# Mutating a nanobody against a Chryseobacterium response regulator receiver domain

The target, a response regulator receiver domain-containing protein from Chryseobacterium: MKKEYLNVILADDNEGNLILFKNILQEFKVQVKVKTFCNGKDLMTYLNENIVVPEVVFLNYYLPLKNSMECLSEIKSDQKFDPMTIIVFNEDLSYEQEEEAFVTGANVIMKTPDNYRDMKKSITDIISITWQYHTSGLNKNNFIMKV

The starting nanobody: QVQLQESGGGLVAAGGSLRLSCAASGNTDKLYIMGWYRQAPGKERELVASILYGGRADYADSVKGRFTISRDNAKNTVYLAMASLKPEDTAVYYCAARDGSIAFRGVYLESLYDYWGQGTQVTVSS

The site spans target helices and the strand carrying Val108 and Ile109. The binder's CDR3 pairs backbone to backbone with that strand and rests hydrophobic side chains against target Ile126 and Ile129, while CDR2 meets target Tyr95, Glu99 and Phe102. Numbering runs sequentially along each chain, without an antibody scheme.

Every structure and outcome here is a model's prediction, untested by experiment. Each variant is built on the incumbent, the best design so far, and compared with it.

## p.Arg98Tyr

Where p.Arg98Tyr is made, predicted affinity climbs. In CDR3, Arg98 forms a salt bridge with target Asp125 but also sits near the positive target Lys121. Tyrosine makes no lasting contact here, so relief of that repulsion may outweigh the lost bridge. This becomes the incumbent.

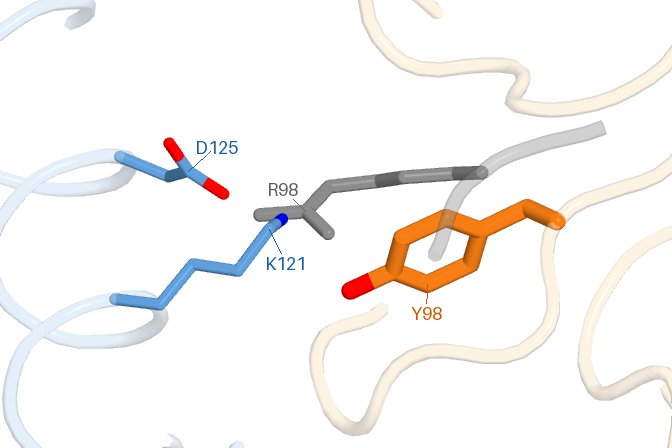
Binder p.Arg98Tyr near target Lys121 and Asp125, with the old side chain gray, the new one orange and target residues blue. Each close-up shows one of several predicted models, with close polar atoms joined by dashes; the description keeps to bonds found in a majority of the models.

## p.Ser101Trp

Flag on p.Ser101Trp: a predicted affinity loss. CDR3's Ser101 hydrogen-bonds to target Ser122. Tryptophan keeps the backbone bond to target Lys111 and reaches Asp118, but gives up Ser122. Its bulk may fit poorly despite the new contact.

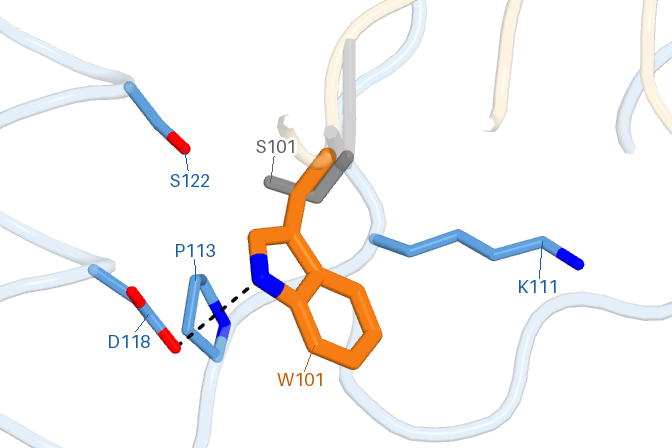
Binder p.Ser101Trp with target Lys111, Pro113, Asp118 and Ser122.

## p.Tyr32Ala/p.Ser101Val/p.Ala103Pro/p.Arg105Thr

Predicted affinity after p.Tyr32Ala/p.Ser101Val/p.Ala103Pro/p.Arg105Thr is greatly reduced, and no reliable complex emerges. In the incumbent, CDR1's Tyr32 hydrogen-bonds to target Glu98, while binder residues 101, 103 and 105 pair with the target backbone. Proline lacks an amide hydrogen and could break the pairing with target Ile109, though no single mutation can be blamed.

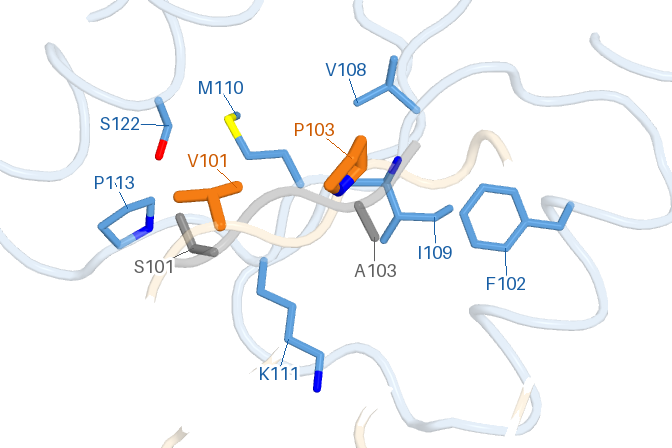
Binder p.Ser101Val and p.Ala103Pro laid onto the earlier pose, near target Val108, Ile109, Lys111 and Ser122.

## p.Gly54Tyr/p.Ile102Asn/p.Arg105Lys/p.Leu109Arg

The binder with p.Gly54Tyr/p.Ile102Asn/p.Arg105Lys/p.Leu109Arg is predicted to underperform the incumbent badly, with no dependable placement. Binder Ile102 normally lies against target Met110 and Ile126, and binder Leu109 against Ile129 and Met145. Polar replacements plausibly spoil both hydrophobic patches. Added bulk at binder 54, near target Tyr95, or altering binder Arg105 over target Phe102 could also contribute.

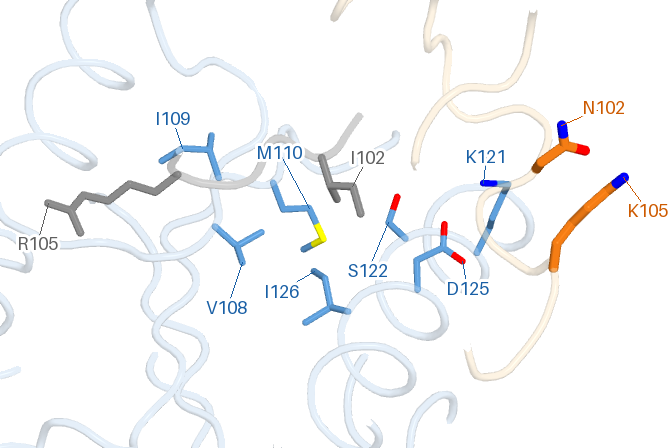
Binder p.Arg105Lys and p.Ile102Asn laid onto the earlier pose, near target Val108, Met110, Ser122 and Ile126.

## p.Ser111Met

The binder with p.Ser111Met should, by prediction, bind less avidly than the incumbent. CDR3's Ser111 only grazes target Val147, whereas methionine reaches target Gln132. Meanwhile binder Tyr32 and Ser101 lose packing against target Glu98 and Lys111, respectively. Other contacts appear, so the cause is unclear.

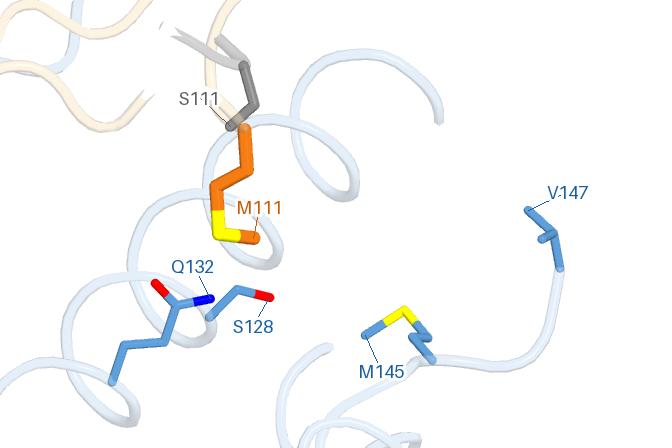
Binder p.Ser111Met with target Ser128, Gln132, Met145 and Val147.

## p.Ser101Lys/p.Ala103Val

Where p.Ser101Lys/p.Ala103Val is made, predicted affinity plunges and the binding mode becomes uncertain. Both mutations enlarge residues in the backbone-paired stretch of CDR3. Lysine also brings positive charge near target Lys111, so crowding and repulsion are both candidates.

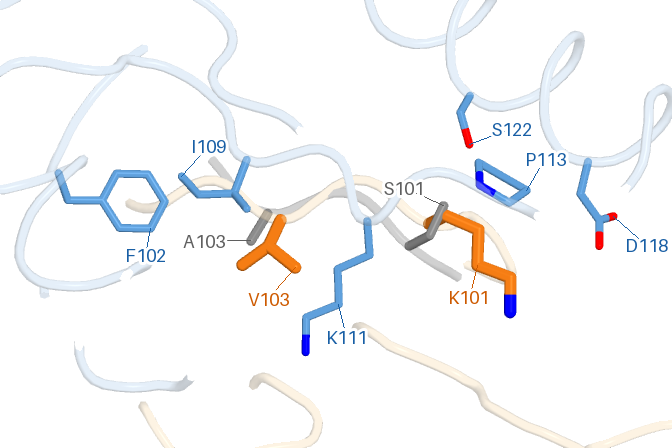
Binder p.Ser101Lys and p.Ala103Val with target Phe102, Ile109, Lys111 and Ser122.

## p.Ala103Val

Flag on p.Ala103Val alone: a modelled affinity loss. Valine keeps the backbone bond to target Ile109 and adds packing against it and target Phe102. However, the binder shifts, and its Arg105 loses the backbone bond to target Asn107. The branched side chain probably needs too much room. The larger loss in the double mutant suggests Lys101 adds damage there.

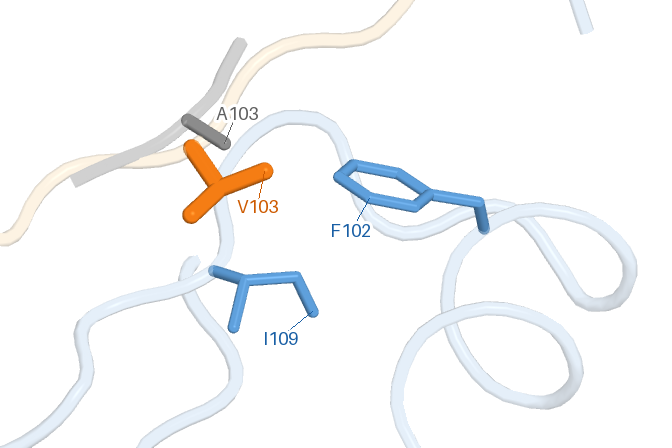
Binder p.Ala103Val with target Phe102 and Ile109.

## p.Val107Glu

Computed affinity after p.Val107Glu is reduced. CDR3's Val107 nestles against target loop residues Phe143 and Ile144, whereas glutamate merely brushes target Tyr133. A carboxylate is costly to strip of water, which likely makes it a poor partner for that greasy surface.

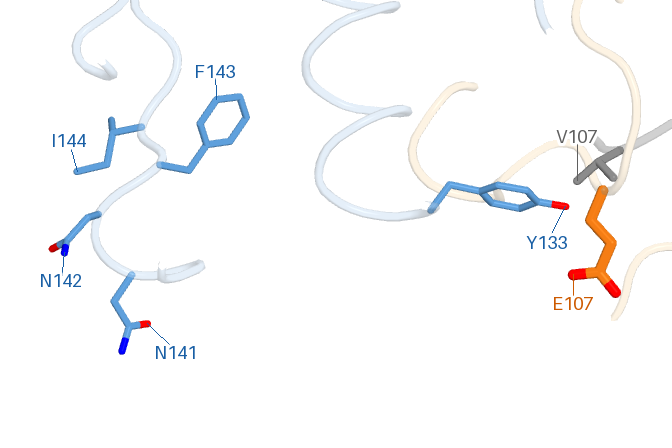
Binder p.Val107Glu with target Tyr133, Phe143 and Ile144.

## p.Ile102Phe/p.Val107Ile

The binder with p.Ile102Phe/p.Val107Ile is predicted to fall far short of the incumbent, and cannot be placed with confidence. Both positions stay hydrophobic but grow. A rigid ring may overfill binder Ile102's niche among target Met110, Ser122 and Ile126, although the change at binder 107 is not tested separately.

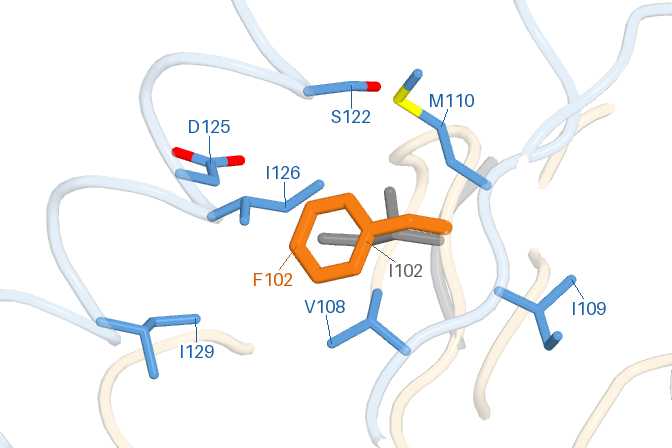
Binder p.Ile102Phe with target Met110, Ser122, Ile126 and Ile129.

## p.Tyr53Phe

The binder with p.Tyr53Phe is expected to bind less avidly than the incumbent. This CDR2 ring contacts target Tyr95 with or without its hydroxyl. Some packing disappears elsewhere, including binder Val107 against target Ile144, but the local contacts do not explain the loss.

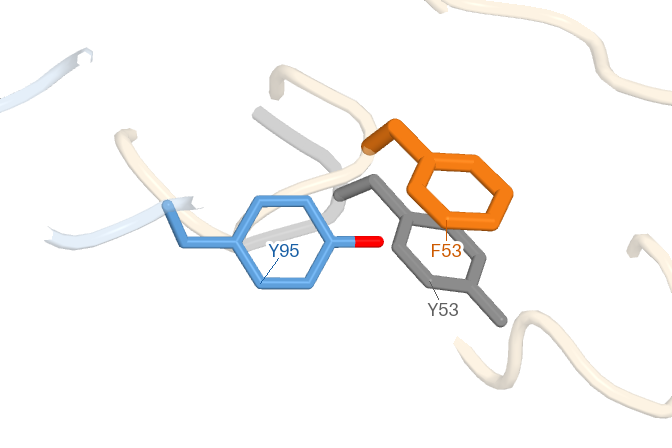
Binder p.Tyr53Phe with target Tyr95.

## p.Tyr32Gln/p.Ile102Val/p.Leu109Tyr/p.Ser111Asn

Where p.Tyr32Gln/p.Ile102Val/p.Leu109Tyr/p.Ser111Asn is made, modelled affinity rises. Binder Tyr109 trades leucine's partners for target Gln132, Leu138 and Phe143. The smaller Val102 keeps target Ser122 and Ile126 but releases Met110. Gln32 drops the hydrogen bond to target Glu98, and neither it nor Asn111 holds a lasting contact.

The binder shifts: its Ala103 now nestles against target Ile109, its Tyr98 hydrogen-bonds to target Asp125, and its Ser101 lets go of target Lys111. The new seating may fit better, but credit belongs to the set, and all four mutations carry forward.

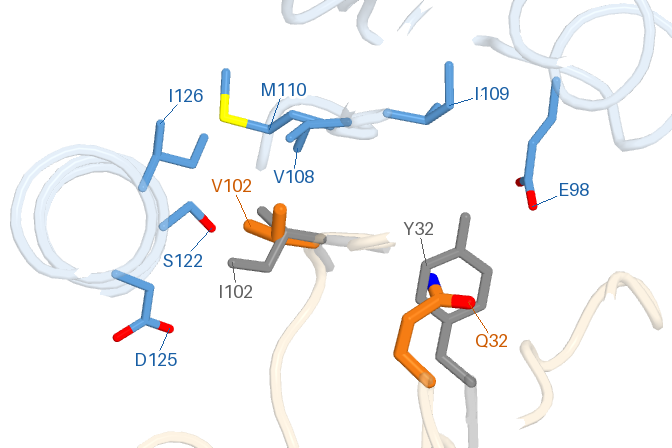
Binder p.Ile102Val and p.Tyr32Gln with target Glu98, Met110, Ser122 and Ile126.

## p.Ser101Asp

Flag on p.Ser101Asp: predicted affinity stays about the same. Aspartate loses serine's hydrogen bond to target Ser122 and sits near the like-charged target Asp118, while binder Tyr109 gains contact with target Ile129. These effects may cancel, or the serine bond may matter little in this pose. The incumbent keeps Ser101.

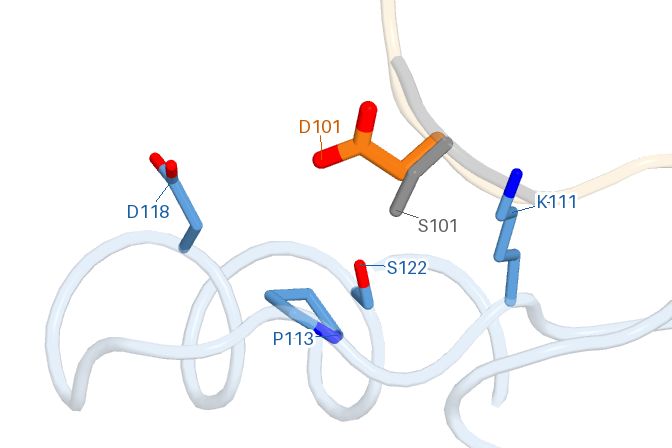
Binder p.Ser101Asp with target Lys111, Pro113, Asp118 and Ser122.

## p.Phe104Asn

Predicted affinity after p.Phe104Asn is sharply reduced, leaving no credible docking arrangement. CDR3's Phe104 bridges the target's strand and helix, touching Val108, Asp125, Ile126 and Ile129. Small, polar asparagine is a poor substitute on this mostly hydrophobic surface. Since nothing else is mutated, the ring looks like a central anchor.

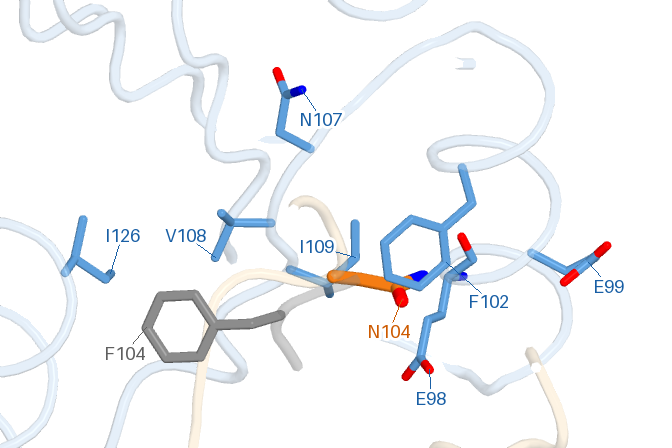
Binder p.Phe104Asn laid onto the earlier pose, near target Phe102, Val108, Ile109 and Ile126.

## p.Ala103Glu

The binder with p.Ala103Glu underperforms the incumbent in the prediction. The backbone bond to target Ile109 survives, but alanine's packing there is lost, the carboxylate approaches target Glu98, and the pose moves. Repulsion probably compounds the size problem suggested by valine.

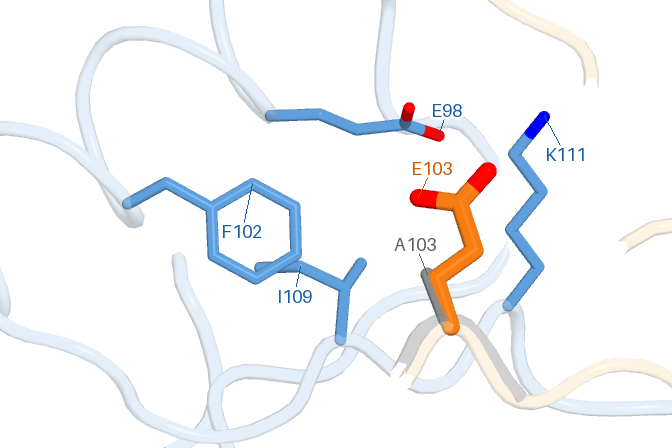
Binder p.Ala103Glu with target Glu98, Phe102, Ile109 and Lys111.

## p.Ala103Phe

The binder with p.Ala103Phe is expected to bind far less avidly than the incumbent, and no trustworthy complex forms. Phenylalanine is uncharged, so size is the simplest explanation shared with valine and glutamate. There seems to be little room beyond a methyl group where CDR3 pairs with target Ile109.

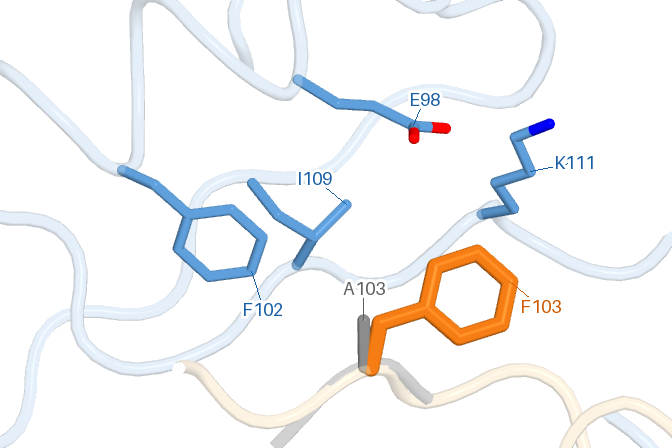
Binder p.Ala103Phe with target Glu98, Phe102, Ile109 and Lys111.

## p.Asp29Phe/p.Asp99Gly

Where p.Asp29Phe/p.Asp99Gly is made, predicted affinity climbs. Neither position, in CDR1 and CDR3 respectively, holds a lasting target contact before or after. Binder Tyr98 gains packing against target Asp125, but the contacts otherwise explain little. Removing negative charge or freeing CDR3 with glycine might help. The pair carries forward.

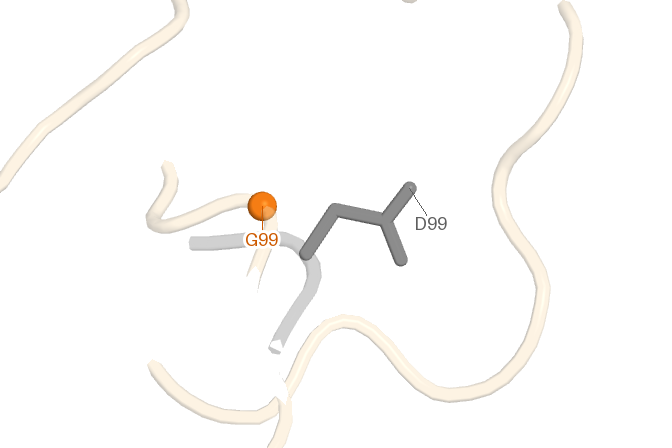
Binder p.Asp99Gly, with no target residue close enough to draw.

## p.Tyr109Phe

Flag on p.Tyr109Phe: a predicted affinity gain. Binder Tyr109 by now touches target Ile129, Gln132 and Leu138. Phenylalanine keeps Gln132 and exchanges the others for Tyr133, while binder Asn111 gains a hydrogen bond to target Gln132. Losing the hydroxyl may let the ring settle better against the helix, even though binder Tyr108 gives up a backbone bond to target Asn142. This becomes the incumbent.

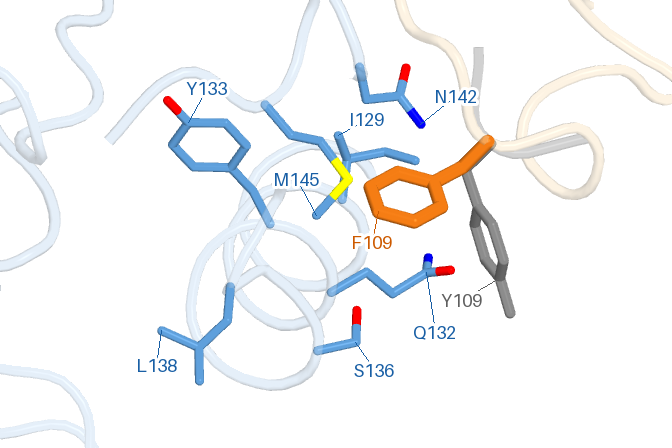
Binder p.Tyr109Phe with target Ile129, Gln132, Tyr133 and Leu138.

## p.Arg56Leu/p.Tyr98Leu

Modelled affinity after p.Arg56Leu/p.Tyr98Leu is heavily reduced. In CDR2, Leu56 still touches target Phe102 but cannot replace arginine's salt bridge with target Glu99. Binder Leu98 loses the hydrogen bond to target Asp125 and scarcely reaches it. The pose shifts, pulling binder Phe104 off target Asp125 and Ile126. Either lost polar contact could be responsible.

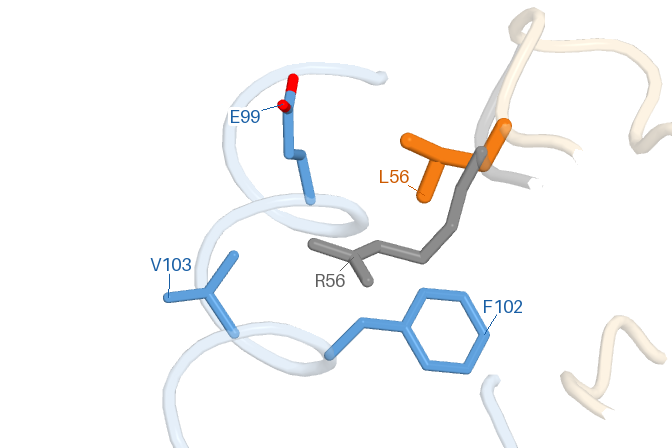
Binder p.Arg56Leu with target Glu99, Phe102 and Val103.

## The resulting design

The best design overall is the p.Tyr109Phe variant: QVQLQESGGGLVAAGGSLRLSCAASGNTFKLQIMGWYRQAPGKERELVASILYGGRADYADSVKGRFTISRDNAKNTVYLAMASLKPEDTAVYYCAAYGGSVAFRGVYFENLYDYWGQGTQVTVSS

Relative to the start, it carries p.Asp29Phe/p.Tyr32Gln/p.Arg98Tyr/p.Asp99Gly/p.Ile102Val/p.Leu109Phe/p.Ser111Asn. It is predicted to bind far better, with a confidently modelled interface.

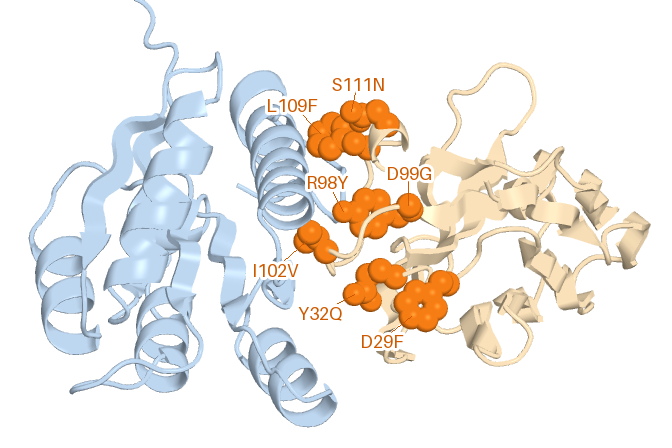
The final complex, with the target pale blue, the binder pale orange and side chains that differ from the start as orange spheres.

## What this target wants from a binder

The predictions favor a CDR3 that pairs with the target backbone, through binder Ala103 to target Ile109 and binder Arg105 to target Asn107. Position 103 should stay tiny, since valine, glutamate and phenylalanine all lower predicted affinity. Beside it, binder Phe104 supplies a large hydrophobic ring against target Val108, Ile126 and Ile129. A modest aliphatic residue suits binder 102, though the evidence comes only from combined mutations.

Further along, the models favor an aliphatic residue at binder 107 and phenylalanine at 109, against target Gln132 and Tyr133, with binder Asn111 hydrogen-bonding to that glutamine. Tyrosine is preferred to arginine at binder 98, where target Lys121 neighbors Asp125. In CDR2, the favored design keeps Tyr53 against target Tyr95, and Leu52 and Arg56 over target Phe102, with the arginine bridging to target Glu99.

The predictions argue against bulk at binder 101 or 103, polar side chains at binder 104 or 107, and putting leucine at both 56 and 98. Extra contact alone is a poor guide: tryptophan at 101, valine at 103 and methionine at 111 each touch more of the target, yet each lowers predicted affinity.